Fitting a minibinder to a metal-dependent phosphohydrolase

The site on this metal-dependent phosphohydrolase from Pseudomonadota posed a problem of mixed chemistry. Its helices and loops presented aliphatic and aromatic side chains alongside arginines and glutamates, so a binder had to cover nonpolar surface while accommodating charges of both signs. All structures and outcomes here were computed, and every change in binding is a prediction rather than a measurement.

The target sequence was: MKPTILTASGKYFDFANPALDSIDIEDIATALSRICRFTGHTTQFYSVAQHSVHVSYAVPPEYGLQGLLHDAAEAYLGDVSSPLKQLLPEYKVIEERVERVICKRFGLPFPLHPSIKEADLRMLVTERRDLMPQPYERQRVVDAVAWSWTAAIEPLDATISARTPGSAELLFLARFKELTAPAA

The starting binder, a 67-residue miniprotein, was: GYEDAYASPSRKVRSNKRPFEAFDILDRLIAEAQRRRGSDGEISEEELAALVARAFAEHRERRRRRR

Here is the predicted structure of the unmutated complex.
């Protein structure tokens, strides 16, 4: 049996041999808007789609599309935490394969520009400030140690308001349209 | 000089000073739509799509005027 999934647009996506024409921005927006950040442990539902729009604005304008699509592979692979991926080397091989095909589909470099990671980390710190619960009192030291590496990273100067899946999907698609529109 | 170098590095970093502007515009448009209806209820999917399109159009115009 082929390792395929059916996407929202009715296309089959093959993890072993991903085809360029299997990749649709509408499928990506739909899936990412329904995938929670932080494995769902935020104080409100907060989607990968909304995160992706924020990253697209947090990078230099010429890298906006790279920012928007930096997590697009999750539309096919789902949300697997970084610590769990370290235990799953075959998953990481498949992840890179999917990332490369997505980059090719949308004309993006692989790897993405370094500013994407920088913006992603700024969003992580901002998201922690606005959307993560406070640690239980007995866990405060563990929490401080876990996040100590972020001490030099400045969050963005505005508060995140979590959006519904439908709103996030529409925002994602509107941003994609803006970033791919011909110059006037 | 060296003072010129200090001034110059900040110009090469093209940070977005208004990273949530499109979202702020959308929130304003949603609030306006709810006031016109006299309701705090959910915006329909169709109306929300229209408001998102308007928010992005306004955002592009604000950025254009700043150039």
């Amino acid at each position: 049996m082929k390792p395929t999934i059916l996407t929202a647009s009715g296309k089959y996506f093959d993890f072993a041999n991903p085809a360029l024409d299997s990749i649709d921005i509408e499928d990506i927006a739909t899936a990412l808007s329904r995938i929670c950040r932080f494995t769902g442990h935020t104080t409100q539902f907060y989607s990968v789609a909304q995160h992706s729009v924020h990253v697209s604005y947090a990078v230099p304008p010429e890298y906006g599309l790279q920012g928007l699509l930096h997590d697009a592979a999750e539309a096919y692979l789902g949300d697997v935490s970084s610590p769990l991926k370290q235990l799953l080397p075959e998953y990481k091989v498949i992840e890179e394969r999917v990332e490369r095909v997505i980059c090719k589909r949308f004309g993006l470099p692989f790897p993405l520009h370094p500013s994407i990671k920088e913006a992603d980390l700024r969003m992580l710190v901002t998201e922690r400030r606005d959307l993560m619960p406070q640690p239980y009192e007995r866990q405060r030291v563990v929490d401080a140690v876990a996040w100590s590496w972020t001490a030099a990273i400045e969050p963005l100067d505005a508060t995140i308001s979590a959006r519904t899946p439908g709103s996030a999907e529409l925002l994602f698609l509107a941003r994609f349209k803006e970033l791919t529109a011909p110059a006037a | 000089g060296y003072e010129d170098a200090y001034a110059s590095p900040s110009r090469k970093v093209r940070s977005n000073k208004r990273p949530f502007e499109a979202f702020d515009i959308l929130d304003r448009l949603i609030a306006e739509a709810q006031r016109r209806r006299g309701s705090d209820g959910e915006i329909s999917e169709e109306e929300l799509a229209a408001l998102v399109a308007r928010a992005f159009a306004e955002h592009r115009e604000r950025r254009r005027r700043r150039r």

The binder met the target mainly through its second and third helices. From the second, F20 lay against target H54 and the loop from L156 to I160, while F23 sat among target V53, H54, Y57, R163 and L171. From the third, L48, V52 and F56 ran along the target helix bearing L170 and L171. A script chose the edits, and each trial was compared with the incumbent, the best design up to that point.

Trial 1 combined R14Y, F20Y and F23Y, and was predicted to destabilize the complex greatly. Binder R14 had formed a salt bridge with target E62, and both phenylalanines had occupied largely nonpolar surroundings. The variant could not be placed with confidence, so its contacts were unknown. Losing a charge pair or burying new hydroxyls could each have been costly.

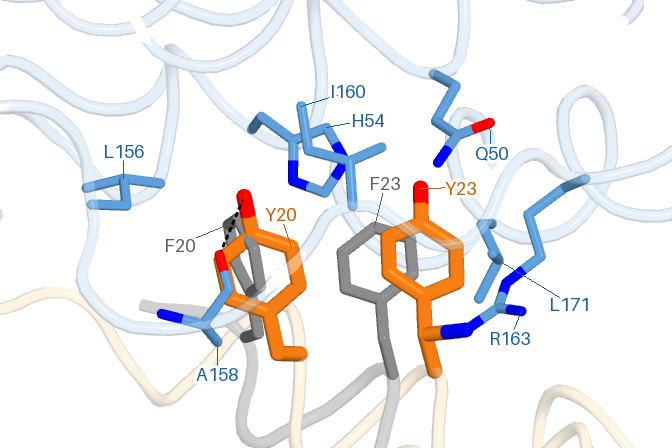
Binder edits F20Y and F23Y near target H54, L156, I160 and L171, with old side chains gray, new ones orange and target residues blue. Dashes in these pictures mark polar contacts in a single prediction; the description keeps to bonds found in a majority of the models.

Trial 2 made F20L, A22G and D27L, and the modelled interaction became far weaker, with no reliable pose. The edits shrank the side chain against the target's L156 loop, removed a methyl group touching target Y57, and took away the acid paired with target R163. Glycine also tends to loosen helices, but no single cause could be picked out.

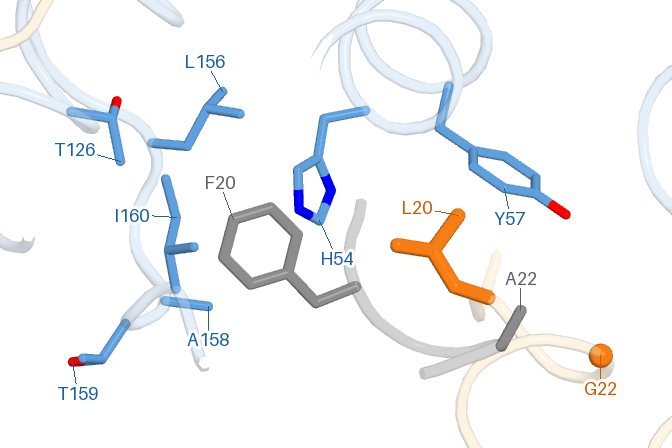
F20L and A22G, laid onto the earlier design's pose, near target H54, Y57, L156 and I160.

In trial 3, D27L, V52I and R63E brought a large predicted destabilization and no dependable placement. Binder D27 again lost its charge, V52 grew where it had met target L170 and L171, and an acid replaced the arginine paired with target E178. Crowding, repulsion or the missing salt bridges might have been responsible.

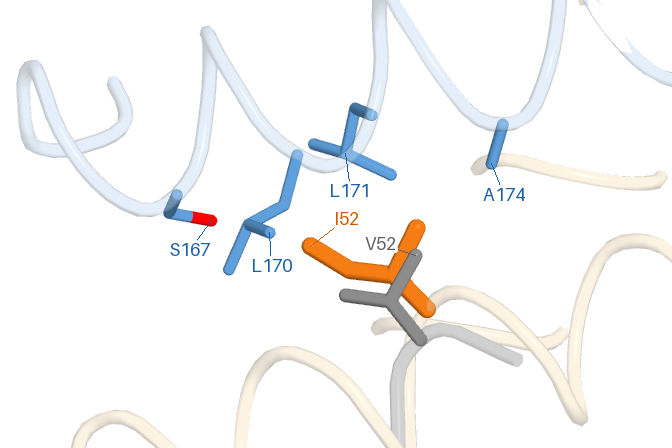
V52I, laid onto the earlier design's pose, near target S167, L170, L171 and A174.

Trial 4 tested F23Y alone, which made the modelled interaction much weaker. No trustworthy pose emerged. Tyrosine adds only a hydroxyl, so the space among target V53, H54, Y57, R163 and L171 probably lacked either room or a hydrogen-bonding partner for it. This edit would have been enough to account for trial 1, although that did not clear the other edits made there.

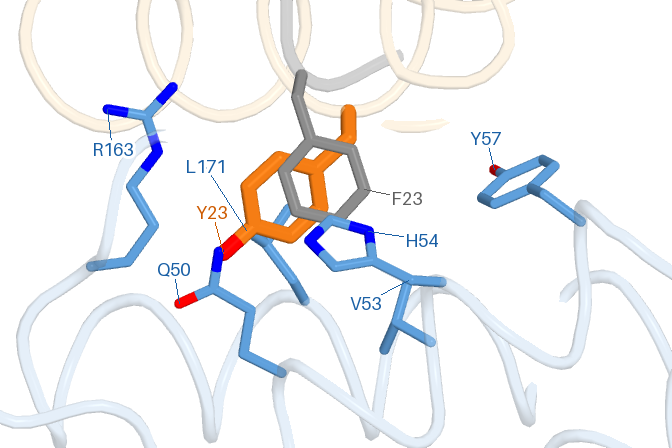
F23Y among target V53, H54, Y57, R163 and L171.

With R60E, trial 5 was predicted to destabilize the complex severely. Binder R60 had rested against target E178, and the replacement put two acids close together. The pose shifted, and the binder lost the R14 salt bridge to target E62, along with the packing of A22 on target Y57 and A49 on target L170. Local repulsion seemed to have disturbed distant parts of the interface.

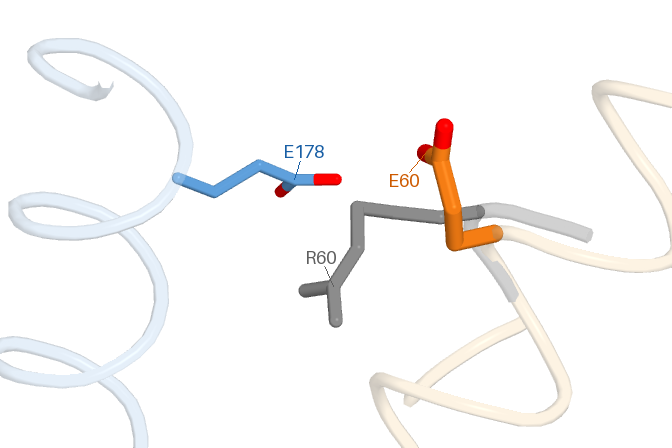
R60E beside target E178.

Trial 6 introduced R63F, and the modelled interaction weakened greatly, leaving the binder's position uncertain. Binder R63 had formed a salt bridge with target E178 while sitting near the like charge of target R175. Phenylalanine removed both the attraction and the repulsion, and a bulky nonpolar ring was probably ill suited to such charged surroundings.

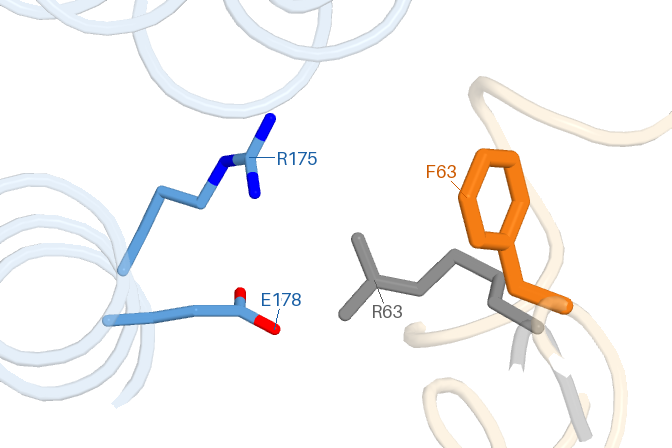
R63F near target R175 and E178.

L26V, in trial 7, also produced a large predicted destabilization without a credible pose. Binder L26 had packed against target L171. Valine is shorter and branches next to the backbone, so it may have fallen short of the target or made the binder's helix less stable.

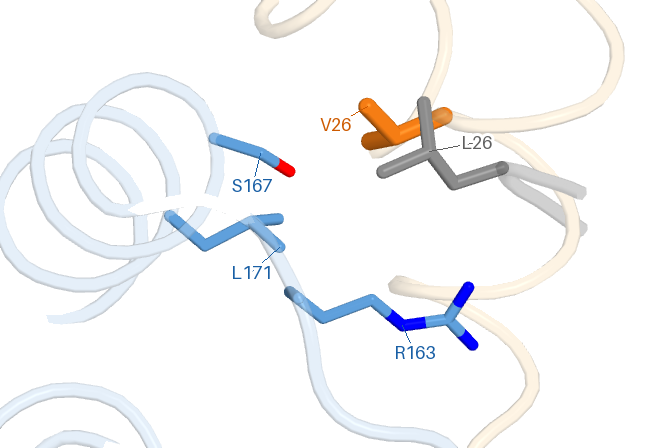
L26V near target R163, S167 and L171.

Trial 8 joined F20P, L48M and F56Y, and the modelled interaction was far weaker. Binder F20 had covered target H54 and the L156 loop, L48 had met target S167 and L170, and F56 had lain across target L171, A174, R175 and E178. Proline's loss of the aromatic ring was a plausible cause, but with no secure pose and simultaneous edits, this remained a guess.

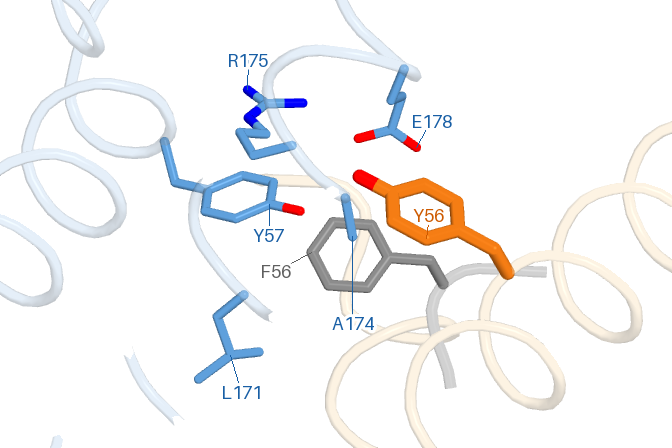
F56Y, laid onto the earlier design's pose, near target L171, A174, R175 and E178.

Trial 9 made H59R, which was predicted to stabilize the complex and became the incumbent. Like the histidine, the arginine packed on target Y57, though it also approached the positive target R175. The pose moved, taking binder R63 away from R175 but breaking the R14 salt bridge to target E62 and the contact of V52 with target L170. Arginine's flat guanidinium group can lie favorably on an aromatic ring, which may have helped, but the contacts did not clearly explain the gain.

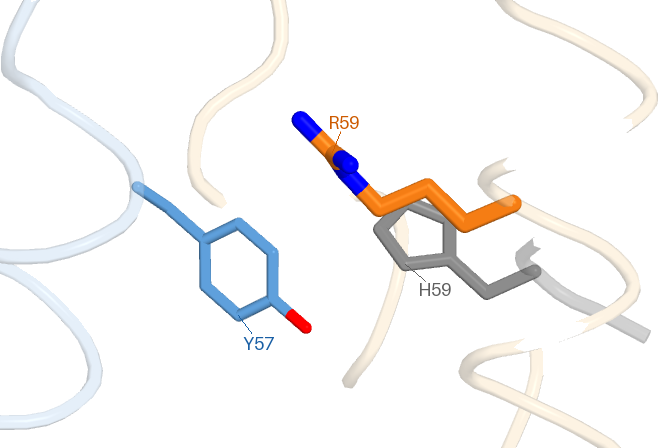
H59R beside target Y57.

In trial 10, F20A left the modelled interaction much weaker and the pose unresolved. The incumbent's F20 had touched target H54, L156, A158 and I160, a spread that a methyl group could not cover. This isolated edit suggested that the site needed a large side chain, consistent with the mixed trials containing leucine or proline there.

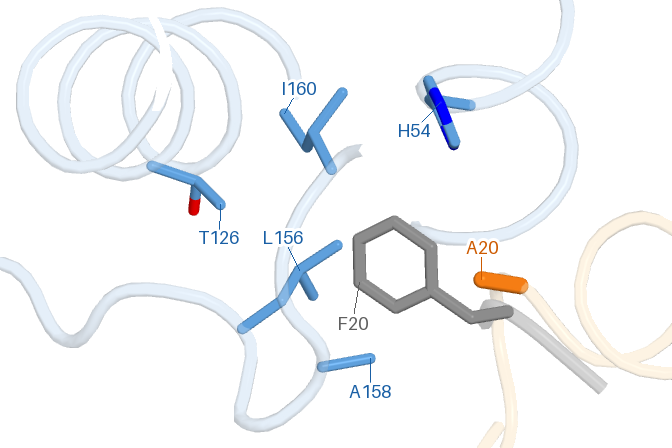
F20A near target H54, L156, A158 and I160.

Trial 11 combined R11Q, E45K and R59K, and was predicted to destabilize the complex. Binder position 11 had no stable contact before or after. K45 gained a salt bridge with target E169, and K59 gained one with target E178 while remaining on Y57 and near R175. However, the pose shifted, binder R60 lost its hold on E178, and A22 left Y57. Binder R14 and V52 recovered their earlier contacts, yet the design was still less favored, a reminder that new salt bridges can come at the expense of existing ones.

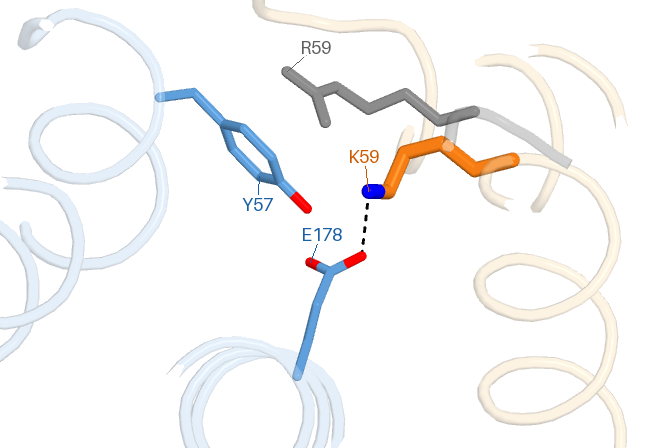
R59K near target Y57 and E178.

F23W, in trial 12, was predicted to destabilize the complex heavily, and no convincing pose was found. Binder F23 had fitted among target V53, H54, Y57 and L171. Since tryptophan and tyrosine both enlarge the side chain and add a polar group, their similar outcomes suggested a snug site that preferred a plain phenyl ring.

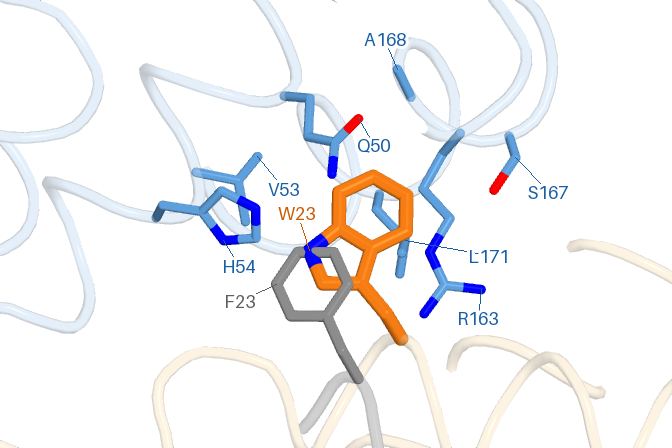
F23W among target V53, H54, R163 and L171.

Trial 13 made K12R, which left the modelled interaction essentially unchanged, so the incumbent stayed. Binder K12 had only grazed target E118, and the arginine made no lasting contact. The position appeared to contribute little directly.

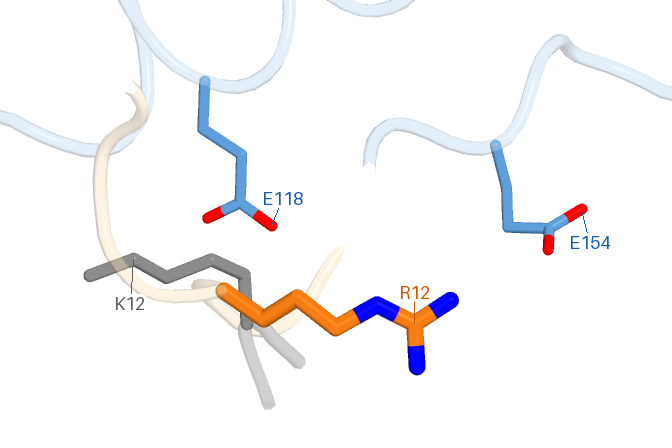
K12R near target E118 and E154.

Trial 14 took K12R together with A53E and R63Q, and the modelled interaction got stronger, so all three were carried forward. Binder R12 again had no persistent contact. E53 brushed target A174 and K177, where alanine had made no steady contact, and the R14 salt bridge to target E62 returned. Binder R63 had by then only skimmed target P61, so glutamine, which made no steady contact, sacrificed no salt bridge, unlike the substitutions in trials 3 and 6. Because K12R alone had been neutral, the gain probably involved A53E or R63Q, but their effects could not be separated.

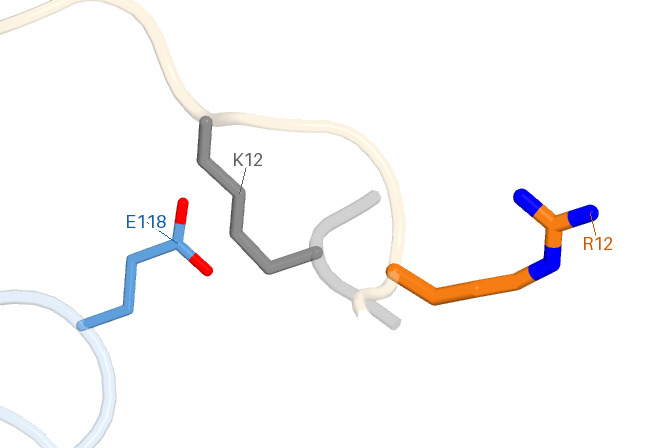
K12R near target E118.

With V52N in trial 15, the complex was predicted to be far less stable, and the binder could not be positioned reliably. Binder V52 had packed on target L171. Asparagine is similar in size, but its amide needs hydrogen bonds that a leucine side chain cannot supply, which probably made burial costly.

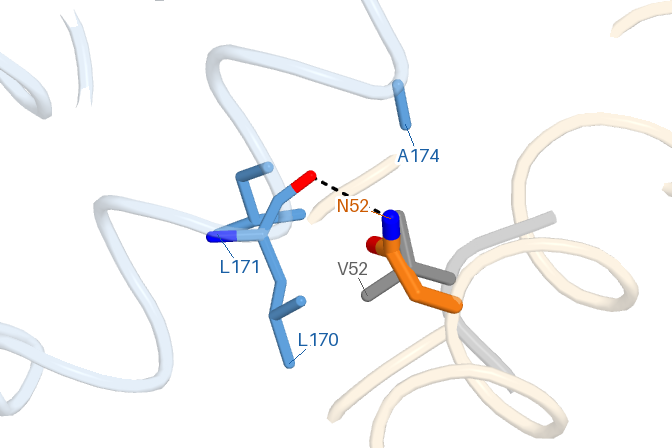
V52N near target L170, L171 and A174.

Trial 16 made Y2Q, with no appreciable change in the modelled interaction, and the edit was not kept. Neither side chain at this position near the binder's amino terminus engaged the target consistently.

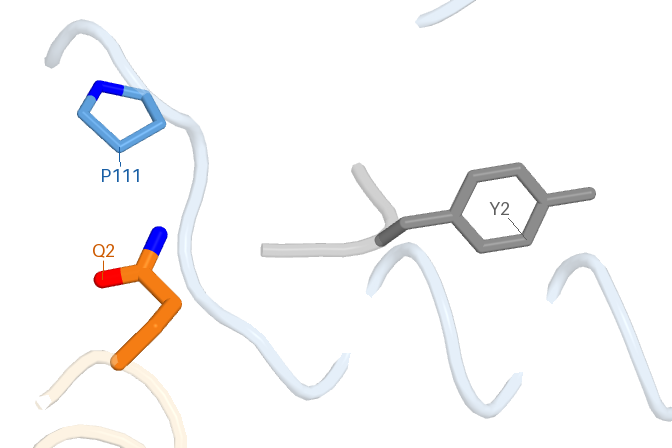
Y2Q near target P111, with the old binder laid onto the new pose.

In trial 17, F56M was predicted to stabilize the complex and entered the incumbent. Methionine kept the ring's contacts with target L171, A174, R175 and E178, but the pose changed. Binder F20 reached target M123, A22 reached L171 and F23 reached Q50. In exchange, binder F23 left target Y57, L48 left S167 and A49 left L170. A slimmer, flexible nonpolar side chain on the third helix may have let the second helix settle more favorably.

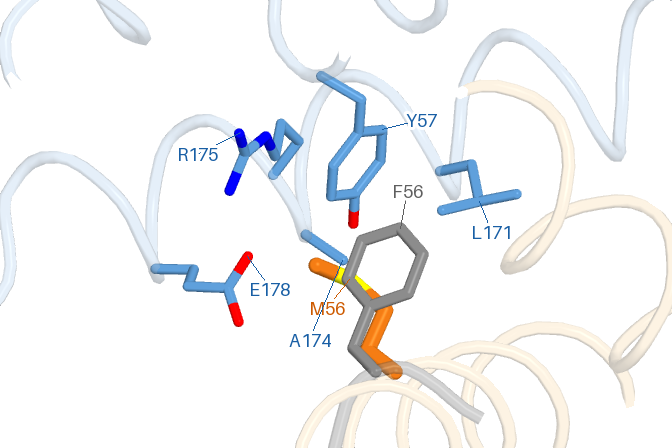
F56M near target L171, A174, R175 and E178.

Trial 18 introduced S10D, and the modelled interaction stayed about the same, leaving the incumbent in place. Binder S10 had made only glancing contact with target E118, and aspartate made no steady contact, so the acids were probably too far apart for repulsion to matter.

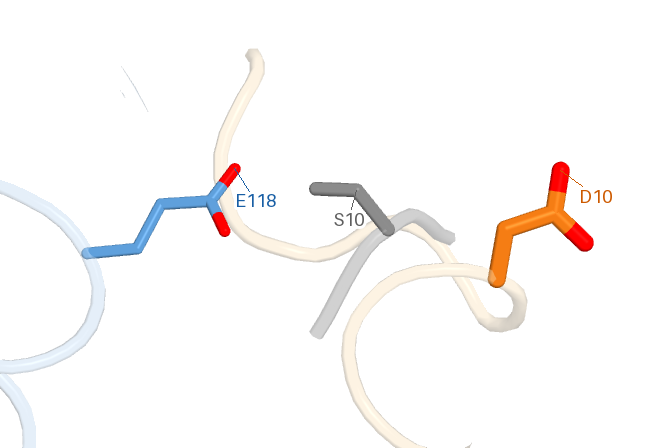
S10D near target E118.

The best design overall came from trial 17 and carried K12R, A53E, F56M, H59R and R63Q. Its modelled interaction was far stronger than that of the start, and its interface was predicted with confidence.

Its sequence was: GYEDAYASPSRRVRSNKRPFEAFDILDRLIAEAQRRRGSDGEISEEELAALVERAMAERRERQRRRR

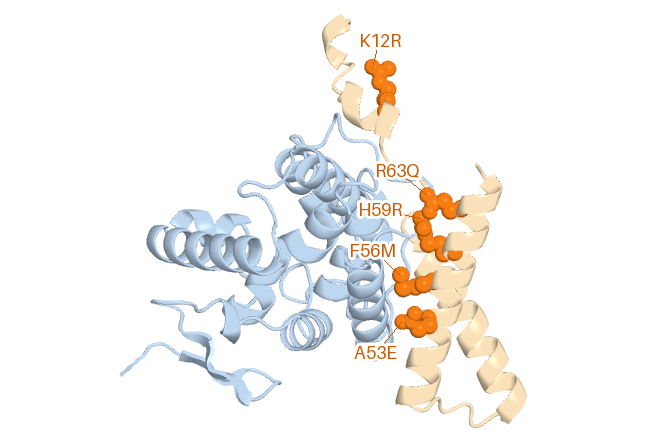
The whole final complex, with the target pale blue, the binder pale orange and side chains that differ from the start as orange spheres.

The predictions favored a closely fitted nonpolar center. Binder position 20 was best served by phenylalanine, spanning target H54, M123 and the L156 loop, and position 23 by phenylalanine among target Q50, V53, H54, R163, A168 and L171. Leucine was preferred to valine at binder position 26, beside target S167 in the final pose. Against the target helix bearing L171, the predictions favored nonpolar valine at binder position 52 and flexible methionine at 56, with L48 extending the packing.

Around that center, they favored arginine at binder position 59 against target Y57 and a positive side chain at 60 facing target E178. Binder D24 and D27 paired with target R163, and N16 and P19 made hydrogen bonds involving backbone atoms at target Y57 and H54, although none of these was tested alone. Binder positions 2, 10 and 12 tolerated the substitutions tried. The changes to avoid, on these predictions, were shrinking binder position 20 or 26, adding bulk or polarity at 23, putting an amide at 52, placing an aromatic ring at 63, and setting an acid against target E178.